A proline, flanked by a phenylalanine and a glycine, sits in a short loop between helices near the C-terminus of the target, an HTH arsR-type domain-containing protein. The run set a 70-residue helical minibinder against this protein.

Target sequence: MPGELPHPERSDIQLTDVLFALSDPERLAITRQLADGPLDMAECHATDPNLPKSTKSHFMKVLREAGVIRNEPNGRRRILTLRRDDLDALFPGLLDSVLRD

Starting binder: SMFRMVKNVMKEFDKLIRDLEKEIKEEDDDDEKEKLRRLRKRARENRKILKRMLRRAAREEGIELSDDDD

Computed backbone of the complex, before any changes:
């Protein structure tokens, strides 16, 4: 598992990629959980708390590559954060719209 | 569905743009007006992208677009 993962620069984040990443119910659920603050990857609970690690890792990759989240090492742990400042700067109102239940 | 998500987001952008238009009218400070106009411009640009996404999603999901989806 690489300690440092690629993240798109703010200027490379595309609205279409973001919406595609959020269109899956599980990926949206993960994103909503992060709206409350950073989470350890092991503690992130989509709608299925028993989700296999490989499936969860794939969801995190899709969200990261679209520019929705950051996935950064902190010791042996991985900390997930929502890229709210980037997404609010690029797409005002977007996150509030998709995260509202 | 992608179509429903995009349509809902477009509705929220329409509301945002309307709110910004009102705030621009009510603001007396020229510098603050210009900041609000910049936000409105960006919201309008993003709405154009959302409209293209809506059309694509409709095609992919077999949904017939109405004239009101413009």
């Amino acid at each position: 598992m690489p300690g440092e993962l690629p993240h798109p620069e703010r200027s490379d984040i595309q609205l279409t990629d973001v919406l595609f990443a959020l269109s899956d119910p599980e990926r949206l659920a993960i994103t909503r959980q992060l709206a409350d603050g950073p989470l350890d990857m092991a503690e992130c609970h989509a709608t299925d708390p028993n989700l296999p690690k490989s499936t969860k890792s794939h969801f995190m990759k899709v969200l990261r590559e679209a520019g929705v989240i950051r996935n950064e090492p902190n010791g042996r742990r991985r900390i997930l954060t929502l890229r709210r400042d980037d997404l609010d700067a690029l797409f005002p109102g977007l996150l509030d719209s998709v995260l509202r239940d | 569905s992608m179509f429903r998500m995009v349509k809902n987001v477009m509705k929220e952008f329409d509301k945002l743009i309307r709110d910004l238009e009102k705030e621009i009218k009510e603001e007396d400070d020229d510098d603050e007006k210009e900041k609000l106009r910049r936000l409105r411009k960006r919201a309008r640009e993003n709405r154009k992208i959302l409209k293209r996404m809506l059309r694509r999603a409709a095609r992919e999901e077999g949904i017939e677009l109405s004239d009101d989806d413009d």

The structures and outcomes described here were all computed, and none was measured. Each variant was made from the parent, meaning the best design up to that point, and every swap refers to a binder residue. The starting design could not be placed on the target with confidence.

## Variant 1: positions 5 and 12

M5→L/E12→L put two leucines into the binder's first helix, where neither original residue had contacts that could be assigned. The pair tended to worsen predicted binding and was dropped. The variant had no reliable placement either, so the model offered no explanation and did not separate the two swaps.

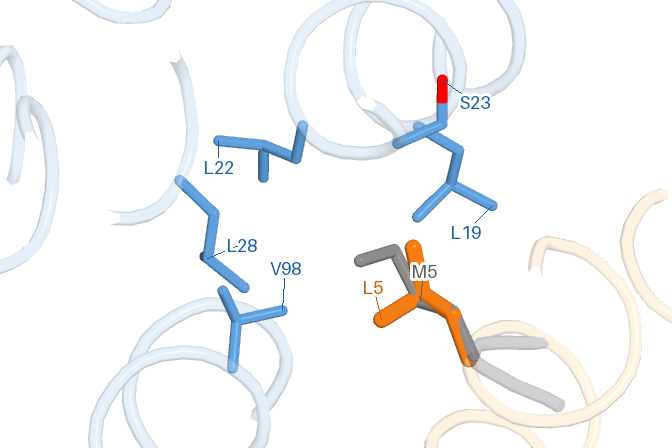
M5→L near target L19, L22 and S23, with the old side chain gray, the new one orange and target residues blue. Here and below, any dashes link polar atoms that lie close in one sampled model; the discussion ignores those that don't recur across predictions.

## Variant 2: positions 12 and 16

E12→S/L16→F traded an acid for a small polar residue and enlarged a leucine one turn along the first helix. Neither position had known partners. With these swaps in place, the target was predicted to be engaged less well than by the parent. The docking stayed uncertain, leaving no contacts to account for the decline.

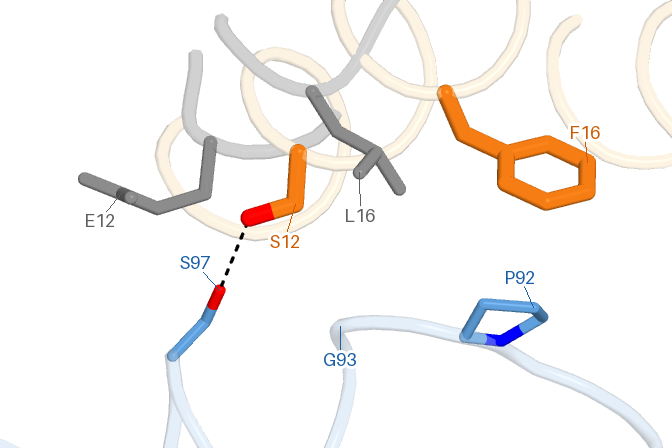
E12→S/L16→F beside target P92, G93 and S97.

## Variant 3: position 53

M53→F replaced a flexible methionine in the second helix, as yet without defined contacts, with a rigid aromatic ring. Predicted affinity for the target worsened. No dependable pose emerged, so the cause was unclear, though here the loss belonged to a single swap.

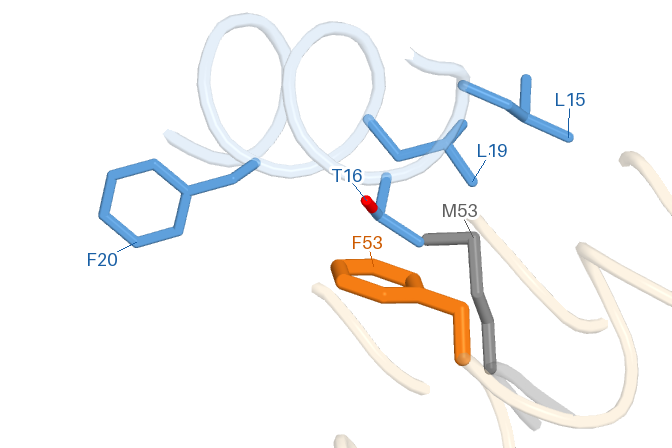
M53→F with target L15, T16, L19 and F20.

## Variant 4: position 42

R42→K kept the positive charge at another second-helix position with no assigned partners. When it was modeled, the stability of the complex was about unchanged, and the starting design remained the parent. K42 did hydrogen-bond to the backbone of target A89 and lie against target P92, but those contacts brought no clear advantage.

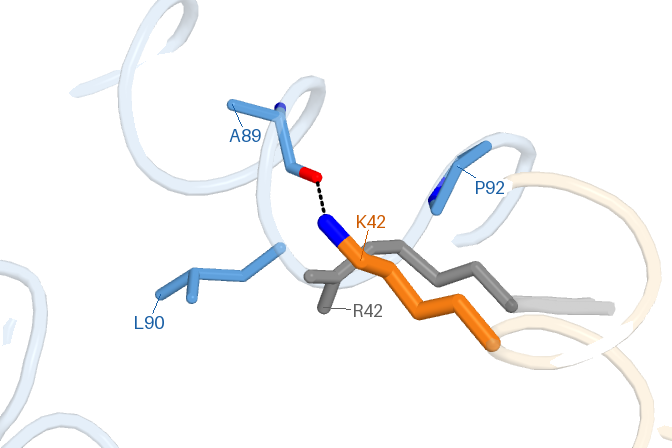
R42→K next to target A89, L90 and P92.

## Variant 5: position 43

A43→T added a hydroxyl and a methyl group to the neighboring alanine, which likewise had no established contacts. It seemed from the prediction that this variant bound the target far more strongly, and it became the parent.

T43 only grazed target P92, too little to explain so large a gain. The binder now had a defined pose, however, with both helices on the target. The slightly larger side chain may have helped settle that arrangement.

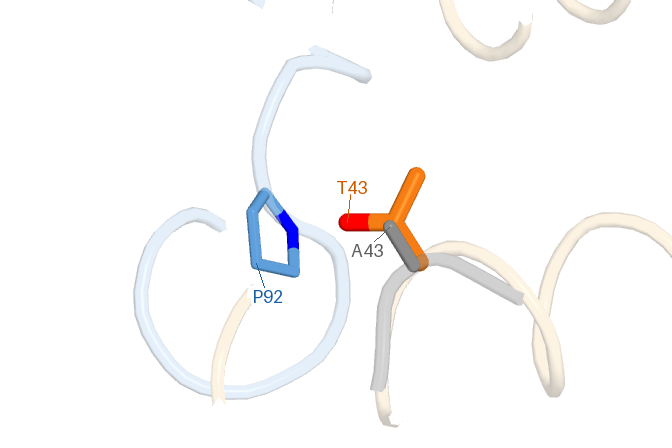
A43→T alongside target P92.

## Variant 6: positions 13 and 53

F13→I/M53→N altered both helices. F13 had rested on target G93 and L94, and M53 on target T16 and L19. Edited this way, the binder was expected to bind far less strongly, and it was set aside.

The defined pose was lost. A glycine leaves room for a broad ring to approach the backbone, which isoleucine would cover poorly, while asparagine is short and polar for a contact with leucine. Either mismatch could have been responsible.

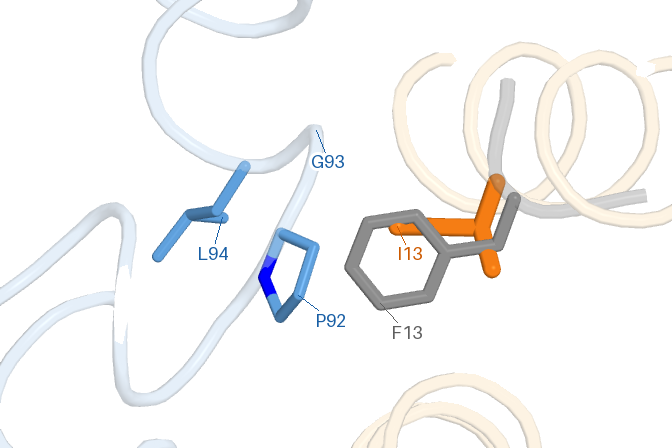
F13→I, laid onto the parent's pose, with target P92, G93 and L94.

## Variant 7: positions 43 and 46

T43→N/N46→V changed adjacent turns of the second helix. T43 had brushed target P92, while N46 had packed against target L15 and hydrogen-bonded to the backbone of target L90. Together the swaps made predicted binding much worse.

The model could no longer place the binder reliably. Valine's side chain cannot make that hydrogen bond, a plausible cause, but the variant also gave up the threonine that had produced the earlier gain.

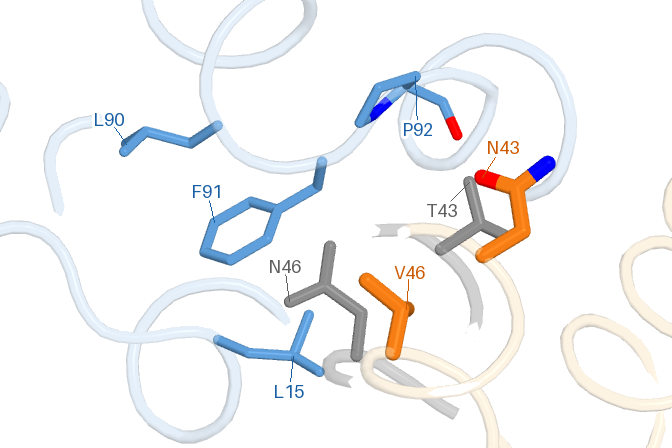
T43→N/N46→V among target L15, L90, F91 and P92.

## Variant 8: positions 8 and 53

N8→I/M53→E replaced a first-helix asparagine that just reached target S97, and the methionine lying on target T16 and L19. With both in place, modeled engagement of the target fell far below the parent's.

No trustworthy pose remained. Burying a carboxylate against leucine is costly, so I would suspect E53 first, although I8 was not tested alone.

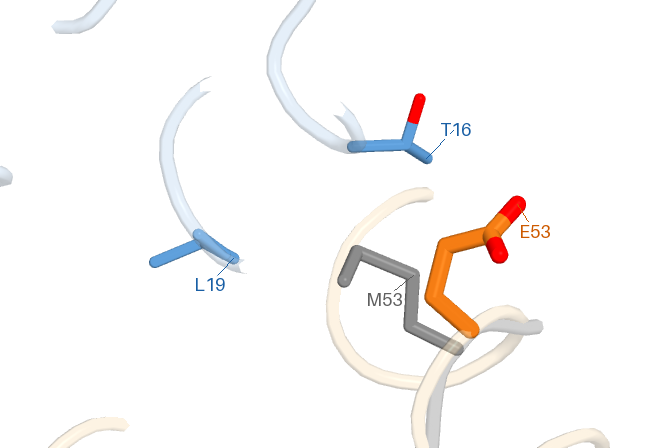
M53→E, superimposed on the parent's pose, with target T16 and L19.

## Variant 9: position 56

R56→E reversed a charge on the second helix, at a residue with no persistent target contact. Predicted affinity was roughly maintained, and the parent was kept. E56 found no steady partner either, which probably explains why so drastic a chemical change mattered so little.

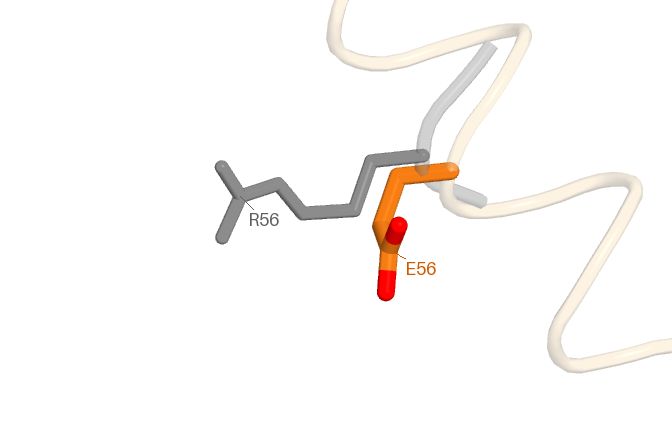
R56→E, with no target residue close enough to be drawn.

## Variant 10: positions 13 and 53

F13→V/M53→Y shrank the side chain on target G93 and L94 and enlarged the one on target T16 and L19. When the pair was modeled, the complex was severely destabilized.

The binder again lost its defined placement. Valine probably covered too little of the surface under F13, and tyrosine may have fitted poorly where methionine could bend. The second idea agreed with the result for phenylalanine alone at 53.

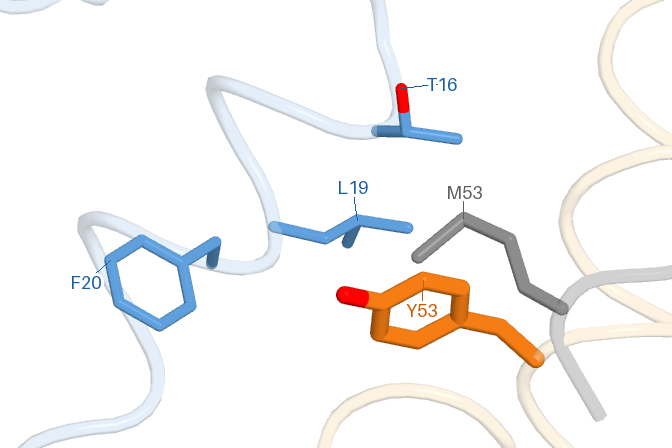
M53→Y near target T16, L19 and F20.

## Variant 11: position 2

M2→D put an acid at the start of the first helix, where methionine had packed against target F20 and S23. This variant appeared in the model to bind far less strongly than the parent.

D2 made no lasting contact with the target. As a lone swap, it was good evidence that this terminal position mattered, most likely because a long nonpolar side chain can cover the target's phenylalanine ring and a short charged one cannot.

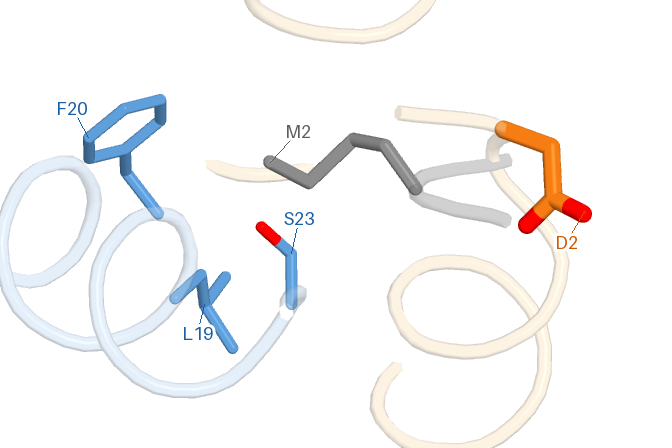
M2→D with target L19, F20 and S23.

## Variant 12: positions 5 and 10

M5→L/M10→K replaced two first-helix methionines. M5 had sat against target L19, L22 and S23, whereas M10 had no regular partner. So edited, the binder was predicted to bind more strongly, and both swaps were carried forward.

L5 kept the same partners and K10 stayed off the target. Elsewhere, binder L16 lost its packing on target P92, and binder R42 its packing on target L90, so the contacts did not explain the gain. Leucine may have filled its site with less flexibility, or lysine may have suited a position away from the interface. M5→L had also appeared in the unsuccessful first variant, but with a different companion and before A43→T.

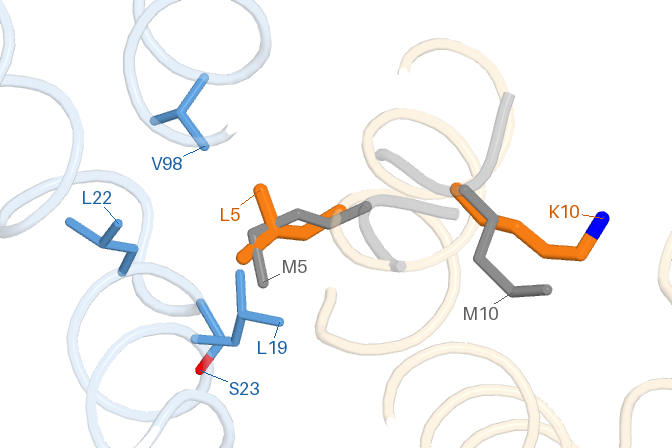
M5→L/M10→K, shown with target L19, L22, S23 and V98.

## Variant 13: positions 5 and 50

L5→M/L50→E restored methionine at the position facing target L19, L22 and S23, and changed a second-helix leucine that had packed on target L15. The combination greatly weakened predicted binding.

The pose became unreliable. Since M5 had been compatible with a defined complex before, the likelier cause was the charge brought up against the target's L15.

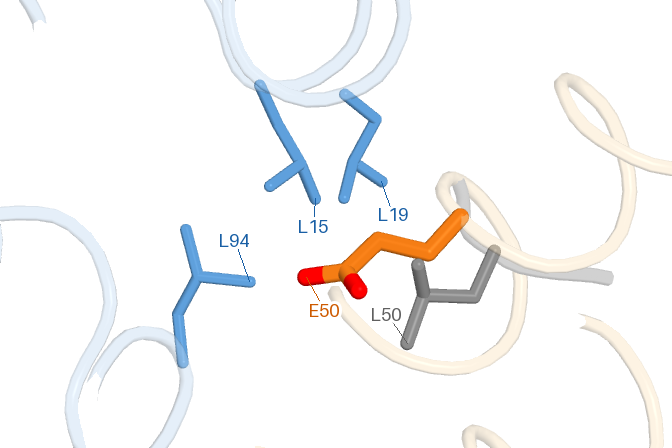
L50→E, overlaid on the parent's pose, with target L15, L19 and L94.

## Variant 14: positions 12 and 16

E12→K/L16→M changed two first-helix residues. E12 had lain against target S97 and formed a salt bridge with target R100, while L16 had only skimmed target P92 and G93. With these swaps, the target was predicted to be engaged far less well.

The variant could not be docked with confidence. Lysine would turn an attraction to the target's arginine into a repulsion, which seemed a more likely cause than the mild change at 16.

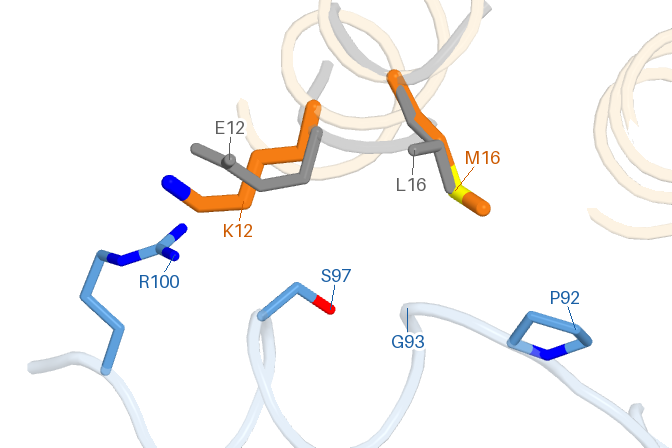
E12→K/L16→M, placed on the parent's pose, with target P92, G93, S97 and R100.

## Variant 15: positions 5 and 13

L5→F/F13→D introduced a ring against target L19, L22 and S23 and removed the one on target G93 and L94. Computed affinity dropped sharply.

No convincing pose survived. Aspartate was a poor match for the nonpolar surface under F13, and phenylalanine may have crowded the site at 5. Every variant lacking F13 had fared badly, though each also carried another swap.

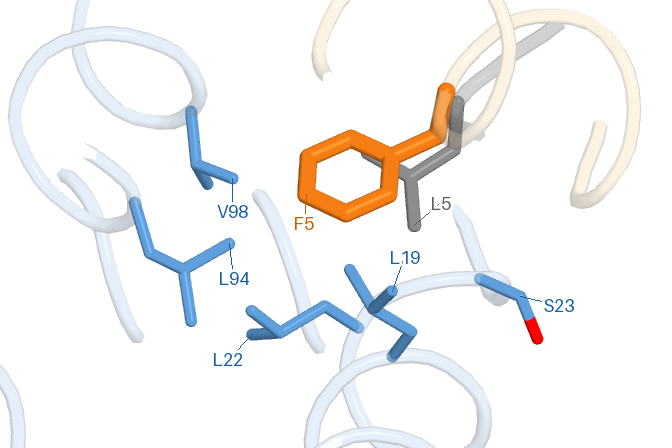
L5→F with target L19, L22, S23, L94 and V98.

## Variant 16: positions 12 and 39

E12→D/L39→I shortened the acid that met target S97 and R100 and reshaped a second-helix leucine resting on target P92. When these were modeled, the complex was greatly stabilized, and the variant became the parent.

D12 kept the packing and the salt bridge and added a hydrogen bond to target S97. I39 still lay on target P92, and binder R42 regained its packing on target L90. The shorter acid may have been better placed to serve both serine and arginine, but the credit could not be divided between the swaps.

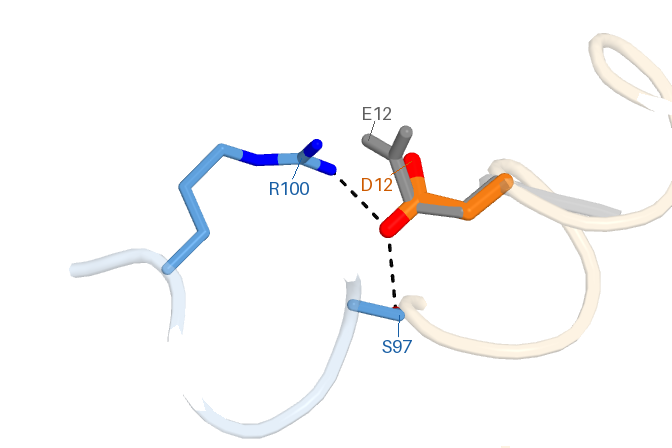
E12→D with target S97 and R100.

## Variant 17: positions 14 and 60

D14→K/E60→D reversed a charge on the first helix and shortened an acid on the second. Neither residue had touched the target consistently. The variant seemed, by prediction, to bind about as strongly as the parent and was not adopted. The new side chains also stayed out of the interface, the probable reason for the indifference.

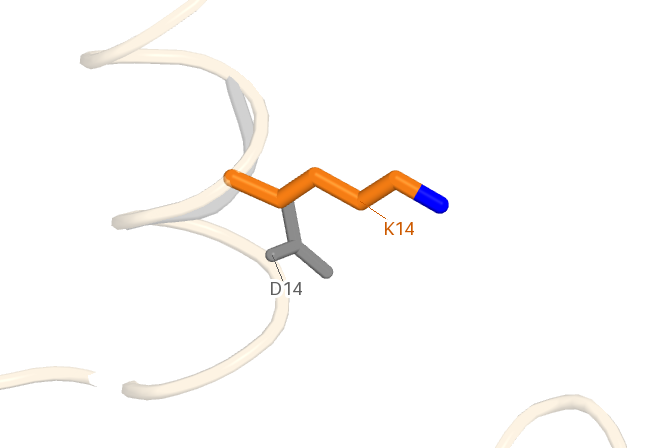
D14→K, with no target residue near enough to show.

## Variant 18: positions 5 and 9

L5→P/V9→I changed successive turns of the first helix, where L5 had packed on target L19, L22 and S23, and V9 on target L94. With this edit the binder was expected to bind less strongly, so the parent stood.

I9 kept target L94 and also reached target V98, but P5 had no stable contact, and binder M2 came off target F20. Proline is short and lacks the amide hydrogen used in helical bonding, so it may have disturbed the start of the helix and outweighed any benefit from isoleucine.

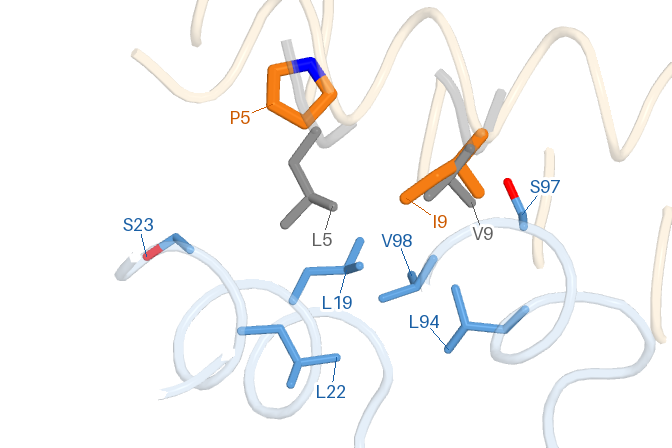
L5→P/V9→I with target L19, L22, S23, L94, S97 and V98.

## The best design and what the target favors

Variant 16 was the best overall, carrying M5→L/M10→K/E12→D/L39→I/A43→T. It had a confidently modeled interface and was predicted to bind far better than the starting design.

Final binder: SMFRLVKNVKKDFDKLIRDLEKEIKEEDDDDEKEKLRRIRKRTRENRKILKRMLRRAAREEGIELSDDDD

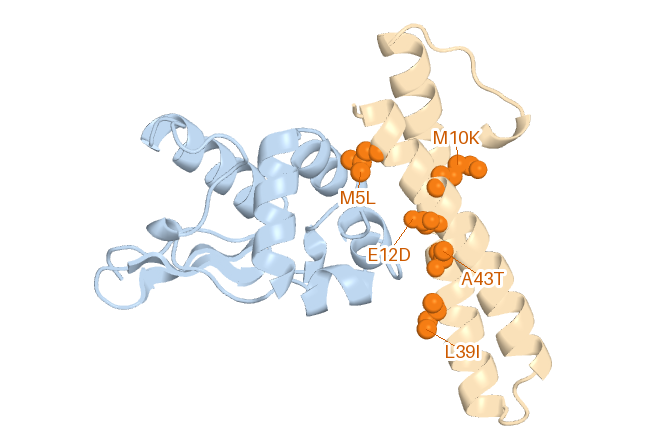
The whole final complex, with the target pale blue, the binder pale orange and the side chains that differ from the start as orange spheres.

The predictions favored a mostly nonpolar face spread over two helices. On the first, M2 covered target L19, F20 and S23, L5 met target L19, L22 and S23, V9 lay on target L94, and the F13 ring covered target G93 and L94. On the second, I49 and L50 packed against target L15, and the flexible M53 against target T16 and L19. Around the target's proline loop, I39 rested on P92 and R42 on L90 and P92, with threonine preferred to alanine at binder position 43 despite little direct contact.

Polar groups were favored where they had partners: a short acid at 12 for target S97 and R100, and an asparagine at 46 that lay against target L15 and bonded to the backbone of target L90.

The models argued against charge at binder positions 2, 13, 50 and 53, a smaller residue at 13, a ring at 53, proline at 5, lysine at 12 and loss of the hydrogen bond at 46. Of these, only aspartate at 2 and phenylalanine at 53 were tested alone, so the rest remained inferences from paired swaps. The changes tried at 14, 56 and 60, away from the target, made little predicted difference.